# Single substitutions in a minibinder against a transglycosylase SLT domain-containing protein

The target was a transglycosylase SLT domain-containing protein.

Target sequence: MKKLFTLLLAVCAFNATASNQCHVKFNGQELSEKQWHNVRAVFVNGWFNDLSWSLAAIAIVESSAGEQMINHRTKDYGLMQNNIKTATTRLKRWEKAGRDFGPYDLNNPEDVKTILLTDRTVSVQLAIEELEYWKKIRGHHNWREVYASYNGGFYKGKRWEPRAEKYASKIINTMRKLKACKPQLMRGLY

Starting binder sequence: MEEIIEAFEKLVNAKTPEERRKAKKEFRKVFKSMDWKQQKIAILLLAIFMREFPELFDDEEPE

In silico complex, binder last:
Amino acid sequence: MKKLFTLLLAVCAFNATASNQCHVKFNGQELSEKQWHNVRAVFVNGWFNDLSWSLAAIAIVESSAGEQMINHRTKDYGLMQNNIKTATTRLKRWEKAGRDFGPYDLNNPEDVKTILLTDRTVSVQLAIEELEYWKKIRGHHNWREVYASYNGGFYKGKRWEPRAEKYASKIINTMRKLKACKPQLMRGLY
Amino acid sequence: MEEIIEAFEKLVNAKTPEERRKAKKEFRKVFKSMDWKQQKIAILLLAIFMREFPELFDDEEPE
């Protein structure tokens, strides 16, 4: 009886670690199951635009895959750290085109903030539109400039700020690390 | 919806990287022509297909 119970516990523990699990560390830690769920959802949404890897890396860098979604200083909110000013403009355009935001008033910054913090799909789709905008401005093959622009916006002069360049390098490095986790990104934990 | 399902079939039946790229372009073009309700369904289908056929969705982004 004790041996059977111990065997059943071992089987459950083995199944809990699942064969697709990625053990790569981001900021010194393995991502939790909840964080991987967020990253995969971002990855799937990005496939239509060739942005799966970009968006997955941005989610990790910007919000720790959903663990840090509030930045009142910069007014960036949500999984993808959408800027509230830009987000409001884009959401109003979507509403005009028929998107229903229910009880939310897009003229109320607190309502926009709530949408960004609670609706992962909206956060990701705003990030897709933001990256597509920068691809148009910087050129489709200038990924470093696109990522730098996602963080820093328009550059002054002919060069981006050192912070924006470091951000772009961090995105690219995070994407490289994520490719070691392809099974979990593509199939999920199971 | 028939167009997006046909695009998925072309993607699943693609045998070379070139065929896969062409099928993906067709899929993206059809997806962008859809309304919000249809796009939501296409995203759900993509999640299912990506789980079942991950090798078909392994696209590299430039550095």
């Amino acid at each position: 009886m004790k041996k059977l119970f111990t065997l059943l516990l071992a089987v459950c523990a083995f199944n809990a670690t699942a064969s697709n699990q990625c053990h790569v560390k981001f900021n010194g830690q393995e991502l939790s199951e909840k964080q991987w769920h967020n990253v995969r959802a971002v990855f799937v949404n990005g496939w239509f635009n060739d942005l799966s890897w970009s968006l997955a890396a941005i989610a990790i860098v910007e919000s720790s895959a959903g663990e840090q979604m509030i930045n009142h200083r910069t007014k960036d909110y949500g999984l993808m750290q959408n800027n509230i000013k830009t987000a409001t403009t884009r959401l109003k355009r979507w509403e005009k085109a028929g998107r229903d935001f229910g009880p939310y008033d897009l003229n109320n910054p607190e309502d926009v903030k709530t949408i960004l913090l609670t609706d992962r799909t909206v956060s990701v789709q705003l990030a897709i539109e933001e990256l597509e905008y920068w691809k148009k401005i910087r050129g489709h093959h200038n990924w470093r400039e696109v990522y730098a622009s996602y963080n820093g916006g328009f550059y002054k002069g002919k060069r981006w700020e050192p912070r924006a360049e470091k951000y772009a390098s961090k995105i690219i490095n995070t994407m490289r690390k994520l490719k070691a986790c392809k099974p979990q990104l593509m199939r999920g934990l199971y | 919806m028939e167009e997006i399902i046909e695009a998925f079939e072309k993607l699943v039946n693609a045998k070379t990287p070139e065929e896969r790229r062409k099928a993906k372009k067709e899929f993206r073009k059809v997806f962008k022509s859809m309304d919000w309700k249809q796009q939501k369904i296409a995203i759900l289908l993509l999640a299912i297909f990506m789980r079942e056929f991950p090798e078909l969705f392994d696209d590299e982004e430039p550095e």

All structures here were predicted, and every binding outcome was inferred from them rather than measured.

## W36K

Replacing W36 in the binder's third helix with lysine left predicted binding about unchanged. The tryptophan had rested against target R99 and Q125. In a shifted pose, the lysine still reached R99 but lost Q125, and it put a positive charge beside the arginine. That looked like a poor trade, so either this patch contributed little or the shift compensated. The starting design remained the incumbent.

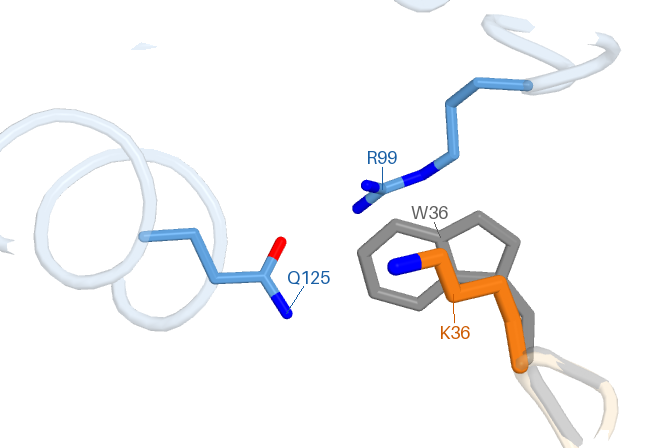
W36K beside target R99 and Q125, with the old binder laid onto the new pose, the old side chain gray, the new one orange and target residues blue. Throughout, dashed lines are the polar contacts of just the one model drawn; a bond that most other predictions lack is treated as absent in the text.

## A42E

The A42E variant, also in helix 3, ranked level with the incumbent and was not kept. Neither alanine nor glutamate made a persistent contact with the target, so the added charge presumably had little to attract or repel.

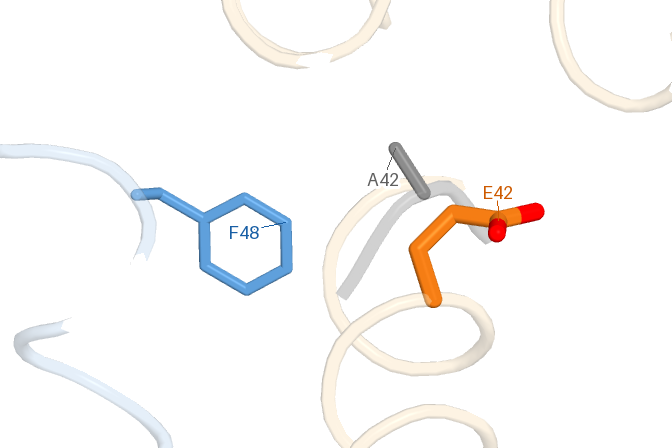
A42E, shown with target F48.

## F27Y

In helix 2, F27Y was computed to be neutral, and the incumbent stood. Tyrosine lay against target W47 and F48 just as phenylalanine had. The ring apparently did the same job against this aromatic pair, with the hydroxyl tolerated but bringing no net benefit.

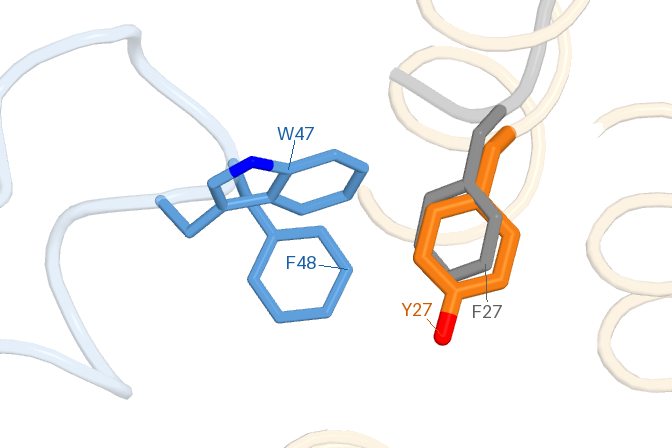
F27Y with target W47 and F48.

## M50L

Computed binding went down with M50L in helix 3, and methionine stayed. It had spread across target F43, V44, W47 and M186, whereas leucine retained only W47 and the pose moved. Both side chains are hydrophobic, so the likely difference was shape: a long, flexible methionine can follow a surface that a shorter, branched leucine cannot.

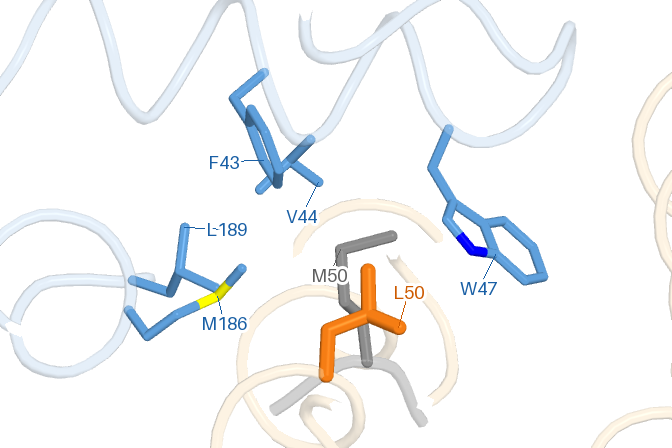
M50L among target F43, V44, W47, M186 and L189.

## A42S

Serine in place of binder A42 made no appreciable difference to predicted binding and was not adopted. Like alanine and glutamate, it found no steady partner on the target. In this pose the position seemed indifferent to added polarity.

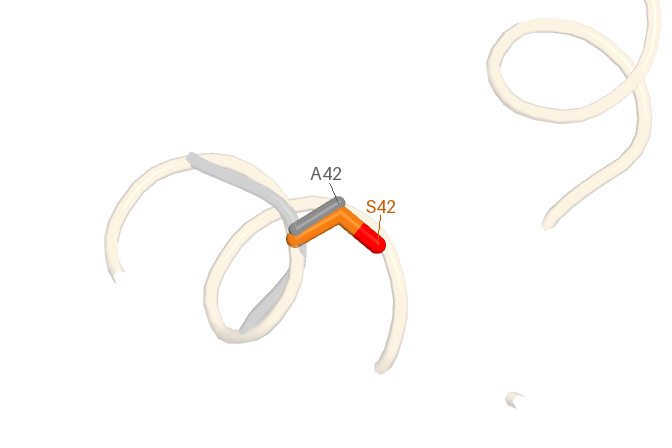
A42S, with the old binder superimposed on the new pose and no target residue near enough to draw.

## L46Y

The calculation disfavored L46Y in helix 3, so the incumbent kept its leucine. Both residues contacted target V44, W47 and F48, but the surroundings changed. Binder K24 lost its salt bridge to target D50, and binder R28 moved its hydrogen bond from the backbone of target F48 to that of W47. The larger, more polar tyrosine may have fitted this hydrophobic patch less well, even with the same partners.

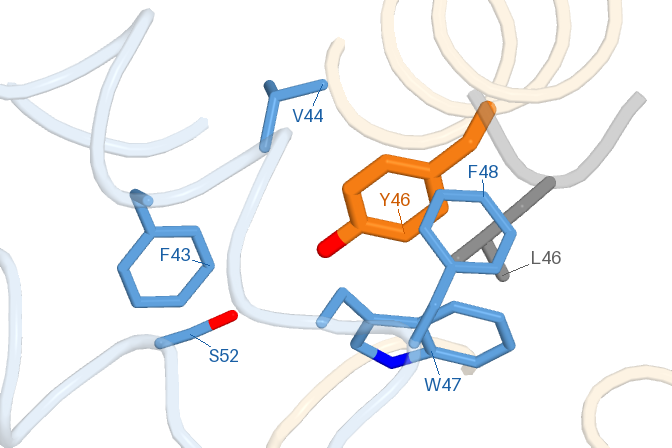
L46Y with target F43, V44, W47, F48 and S52.

## E60W

With E60W, in the binder's C-terminal loop, predicted binding was essentially unchanged. Glutamate had formed a salt bridge with target K179, while tryptophan leaned on that lysine and on target W53. New nonpolar contact may have roughly paid for the lost charge pair, although contacts elsewhere changed too. The substitution was not carried forward.

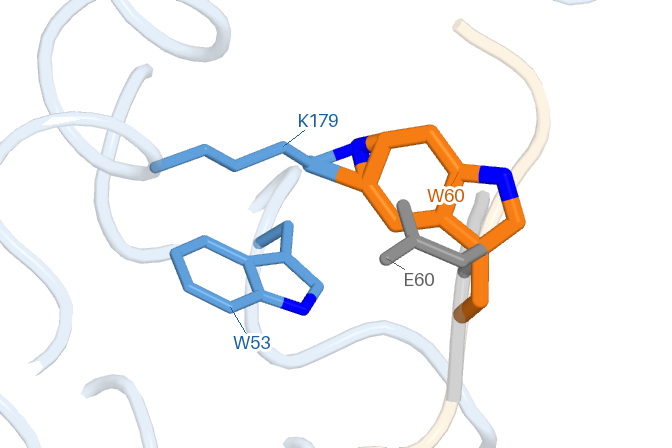
E60W beside target W53 and K179.

## E61H

One residue along, E61H ranked about the same as the incumbent and was set aside. The glutamate had only grazed target D50, and the histidine only grazed target K179. Removing an acid from near another acid can help, but neither side chain seemed engaged enough here to matter.

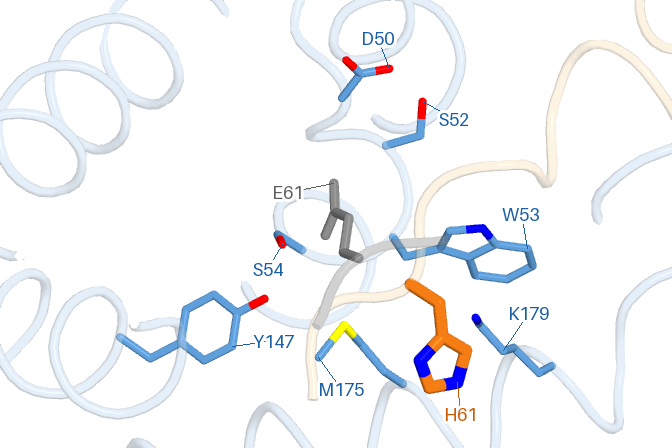
E61H with target D50, S52, W53, S54, Y147, M175 and K179.

## P62K

Computed binding held steady when P62 in the same loop became lysine. Proline had no lasting target contact, and lysine merely brushed target W143. A freer backbone and a positive charge brought no evident advantage, and the incumbent was retained.

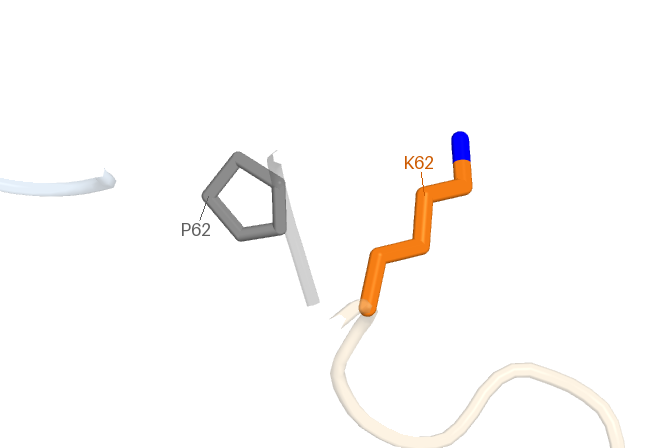
P62K, with the old binder overlaid on the new pose and no target residue close enough to show.

## I43Q

The helix 3 substitution I43Q was computed to be unfavorable and was dropped. Isoleucine had sat at the fringe of target V44, N45 and F48. Glutamine looked better connected, hydrogen bonding to N45 and lying against F48, so the contacts alone did not explain the result. One possibility is that the new bond failed to repay the cost of stripping water from an amide beside a hydrophobic patch.

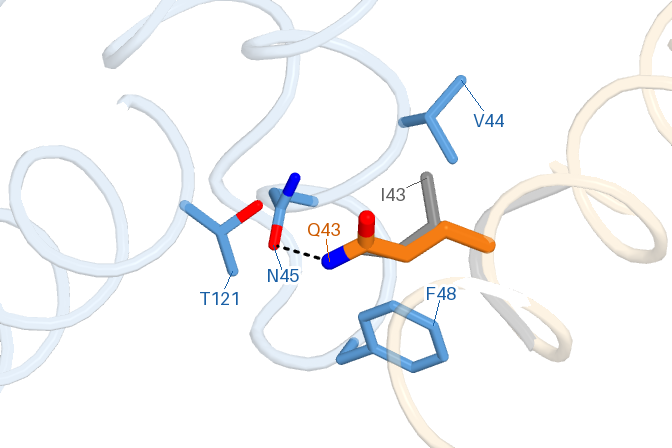
I43Q near target V44, N45, F48 and T121, with the old binder laid onto the new pose.

## P54Y

Predicted binding was reduced by P54Y, in the loop just after helix 3. Proline had nestled against target M186 and R187, while tyrosine kept M186 and exchanged R187 for target K182. Neutral variants had also lost the R187 contact, so the cost more plausibly lay in giving up proline's compact shape or its restraint on the backbone. The starting design was still the incumbent.

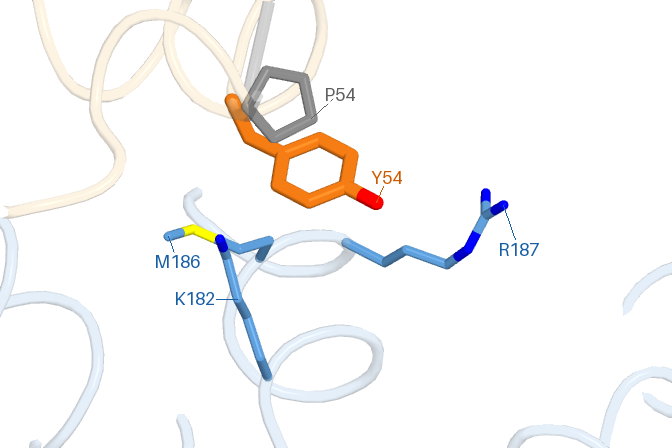
P54Y with target K182, M186 and R187.

## F31Y

The F31Y variant, in helix 2, ranked far better and became the incumbent. Tyrosine sat against target F48 as phenylalanine had, and the differences appeared elsewhere. Binder R28 now lay against target W47 and hydrogen bonded to its backbone instead of that of F48, and the backbone of binder A47 gained a hydrogen bond to target R40. Meanwhile binder L11 left target W47, and binder K24 lost its salt bridge to target D50.

The hydroxyl may have encouraged a different seating of the helices by making the edge of the interface more polar. However, similar R28 contacts had appeared in a neutral variant, and the size of the gain was not readily explained.

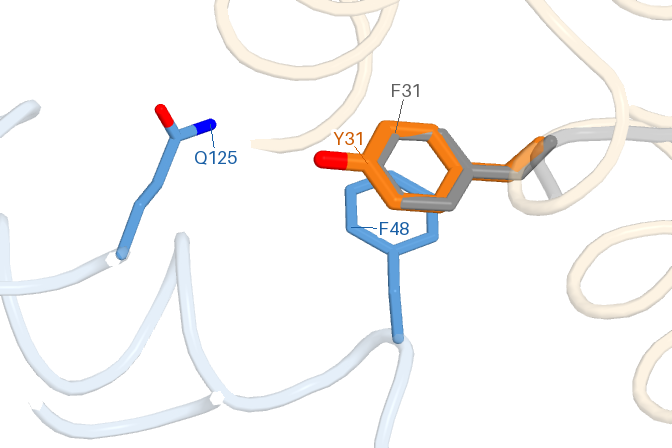
F31Y with target F48 and Q125, the old binder superimposed on the new pose.

## D58Q

On the F31Y background, the loop substitution D58Q sent computed binding sharply down and was rejected. Aspartate had contacted target K182 and M186 and formed a salt bridge with the lysine. The uncharged glutamine held on to neither, and the backbone hydrogen bond between binder R51 and target M186 also disappeared. The aspartate had probably anchored the loop to this part of the target.

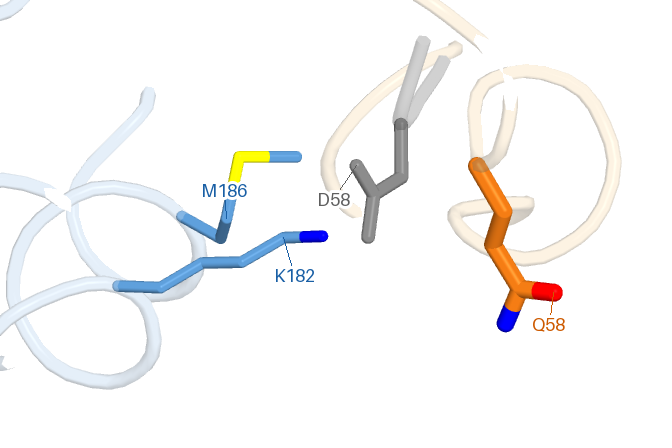
D58Q beside target K182 and M186.

## R28Y

Exchanging R28 in helix 2 for tyrosine was disfavored by the calculation. Arginine had lain along target W47 and F48, donated a hydrogen bond to the W47 backbone and paired with target D50. Tyrosine preserved only the F48 contact. Binder K24 picked up the polar interactions, but apparently could not make up for arginine's combination of a long aliphatic stem and a charged tip. The incumbent kept R28.

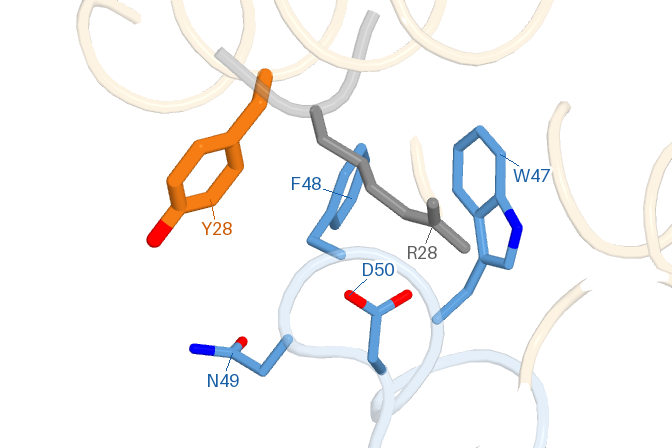
R28Y with target W47, F48, N49 and D50.

## I5L

In helix 1, I5L left predicted binding much where it was and was not taken up. Isoleucine had touched target L4, and leucine made no consistent contact. That interaction with the target's N-terminus therefore seemed dispensable.

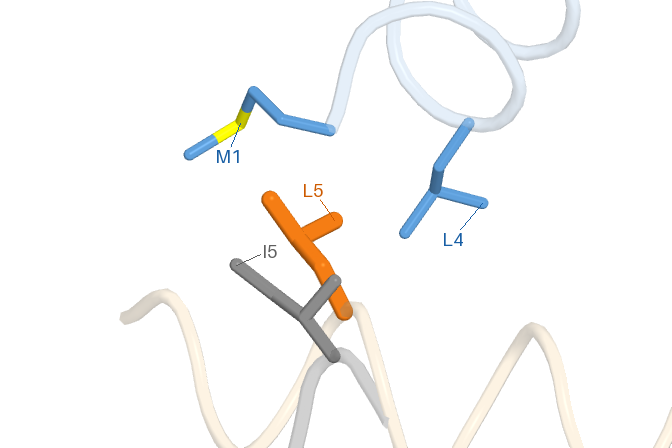
I5L near target M1 and L4.

## F27L

Predicted binding improved with F27L in helix 2, which joined F31Y in the incumbent. Leucine kept the contacts that phenylalanine had made with target W47 and F48, and binder M50 gained contact with target V44. Some interactions were lost, including the hydrogen bonds from the backbones of binder A47 and R51 to target R40 and M186, respectively.

Tyrosine at this position had been neutral, albeit in the starting design. Together the results suggested that the site needed hydrophobic contact but no ring, and that a smaller side chain let its neighbors settle more comfortably.

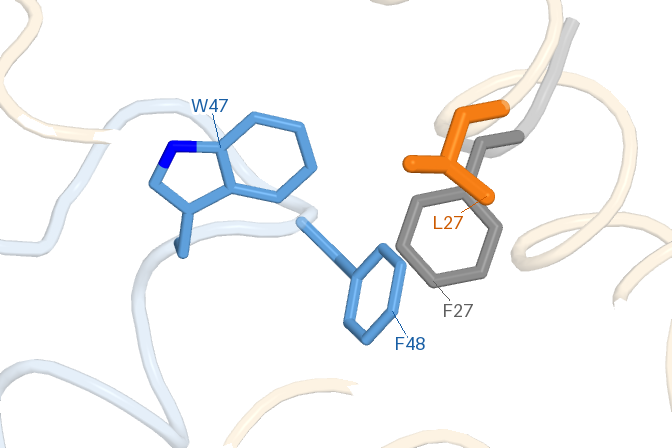
F27L against target W47 and F48.

## E63K

Reversing the charge at the binder's C-terminus with E63K was computed to be neutral, and the incumbent stood. Glutamate had formed a salt bridge with target R176, whereas lysine only skimmed target H141. Binder E61 also lost a hydrogen bond to the backbone of target S52. A charge pair at a chain end is often mobile and well hydrated, which may be why this one counted for little.

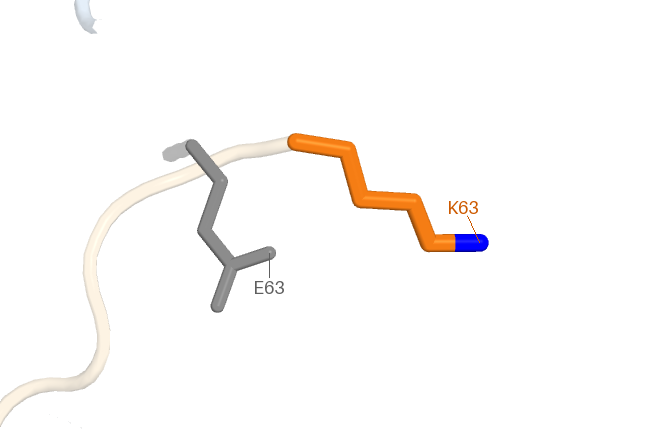
E63K, with the old binder laid onto the new pose and no target residue within drawing range.

## The final design: F27L with F31Y

The best design overall carried F27L and F31Y. It ranked far better than the start, and its interface was predicted with confidence.

Final binder sequence: MEEIIEAFEKLVNAKTPEERRKAKKELRKVYKSMDWKQQKIAILLLAIFMREFPELFDDEEPE

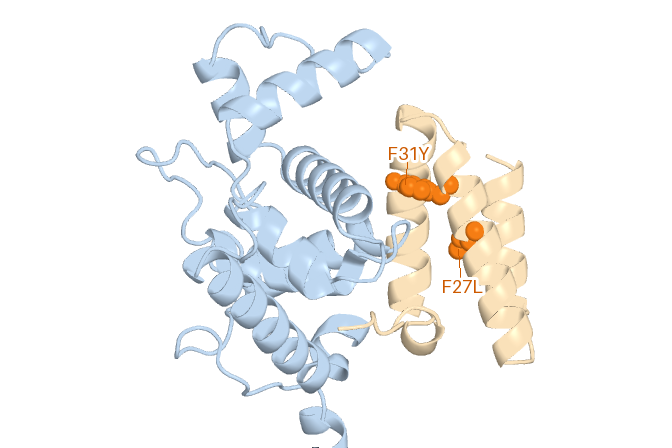
The final complex, with the target pale blue, the binder pale orange and the F27L and F31Y side chains as orange spheres.

## What this target wants from a binder

The predictions favored a well-fitted hydrophobic surface over target F43, V44, W47 and F48, supplied mainly by binder L27, Y31, L46 and M50. The preferences were specific to each binder position: tyrosine over phenylalanine at 31, leucine over a ring at 27, leucine over tyrosine at 46, and flexible methionine over leucine at 50. At the rim, binder I43 was preferred to glutamine despite the latter's hydrogen bond.

Around that core, the calculation favored binder R28, which joined contact with target W47 and F48 to a salt bridge with target D50. It also favored binder P54 against target M186 and R187, and especially binder D58 beside target K182. In the final model D58 still touched that lysine but binder E60 supplied the salt bridge, so the broader preference may be for acidic side chains near K182.

The substitutions tried at binder positions 5, 36, 42 and 60 through 63 made little computed difference. The predictions argued against tyrosine at binder positions 28, 46 and 54, against shortening the reach of M50, against an amide at 43 and, most strongly, against replacing D58 with uncharged glutamine.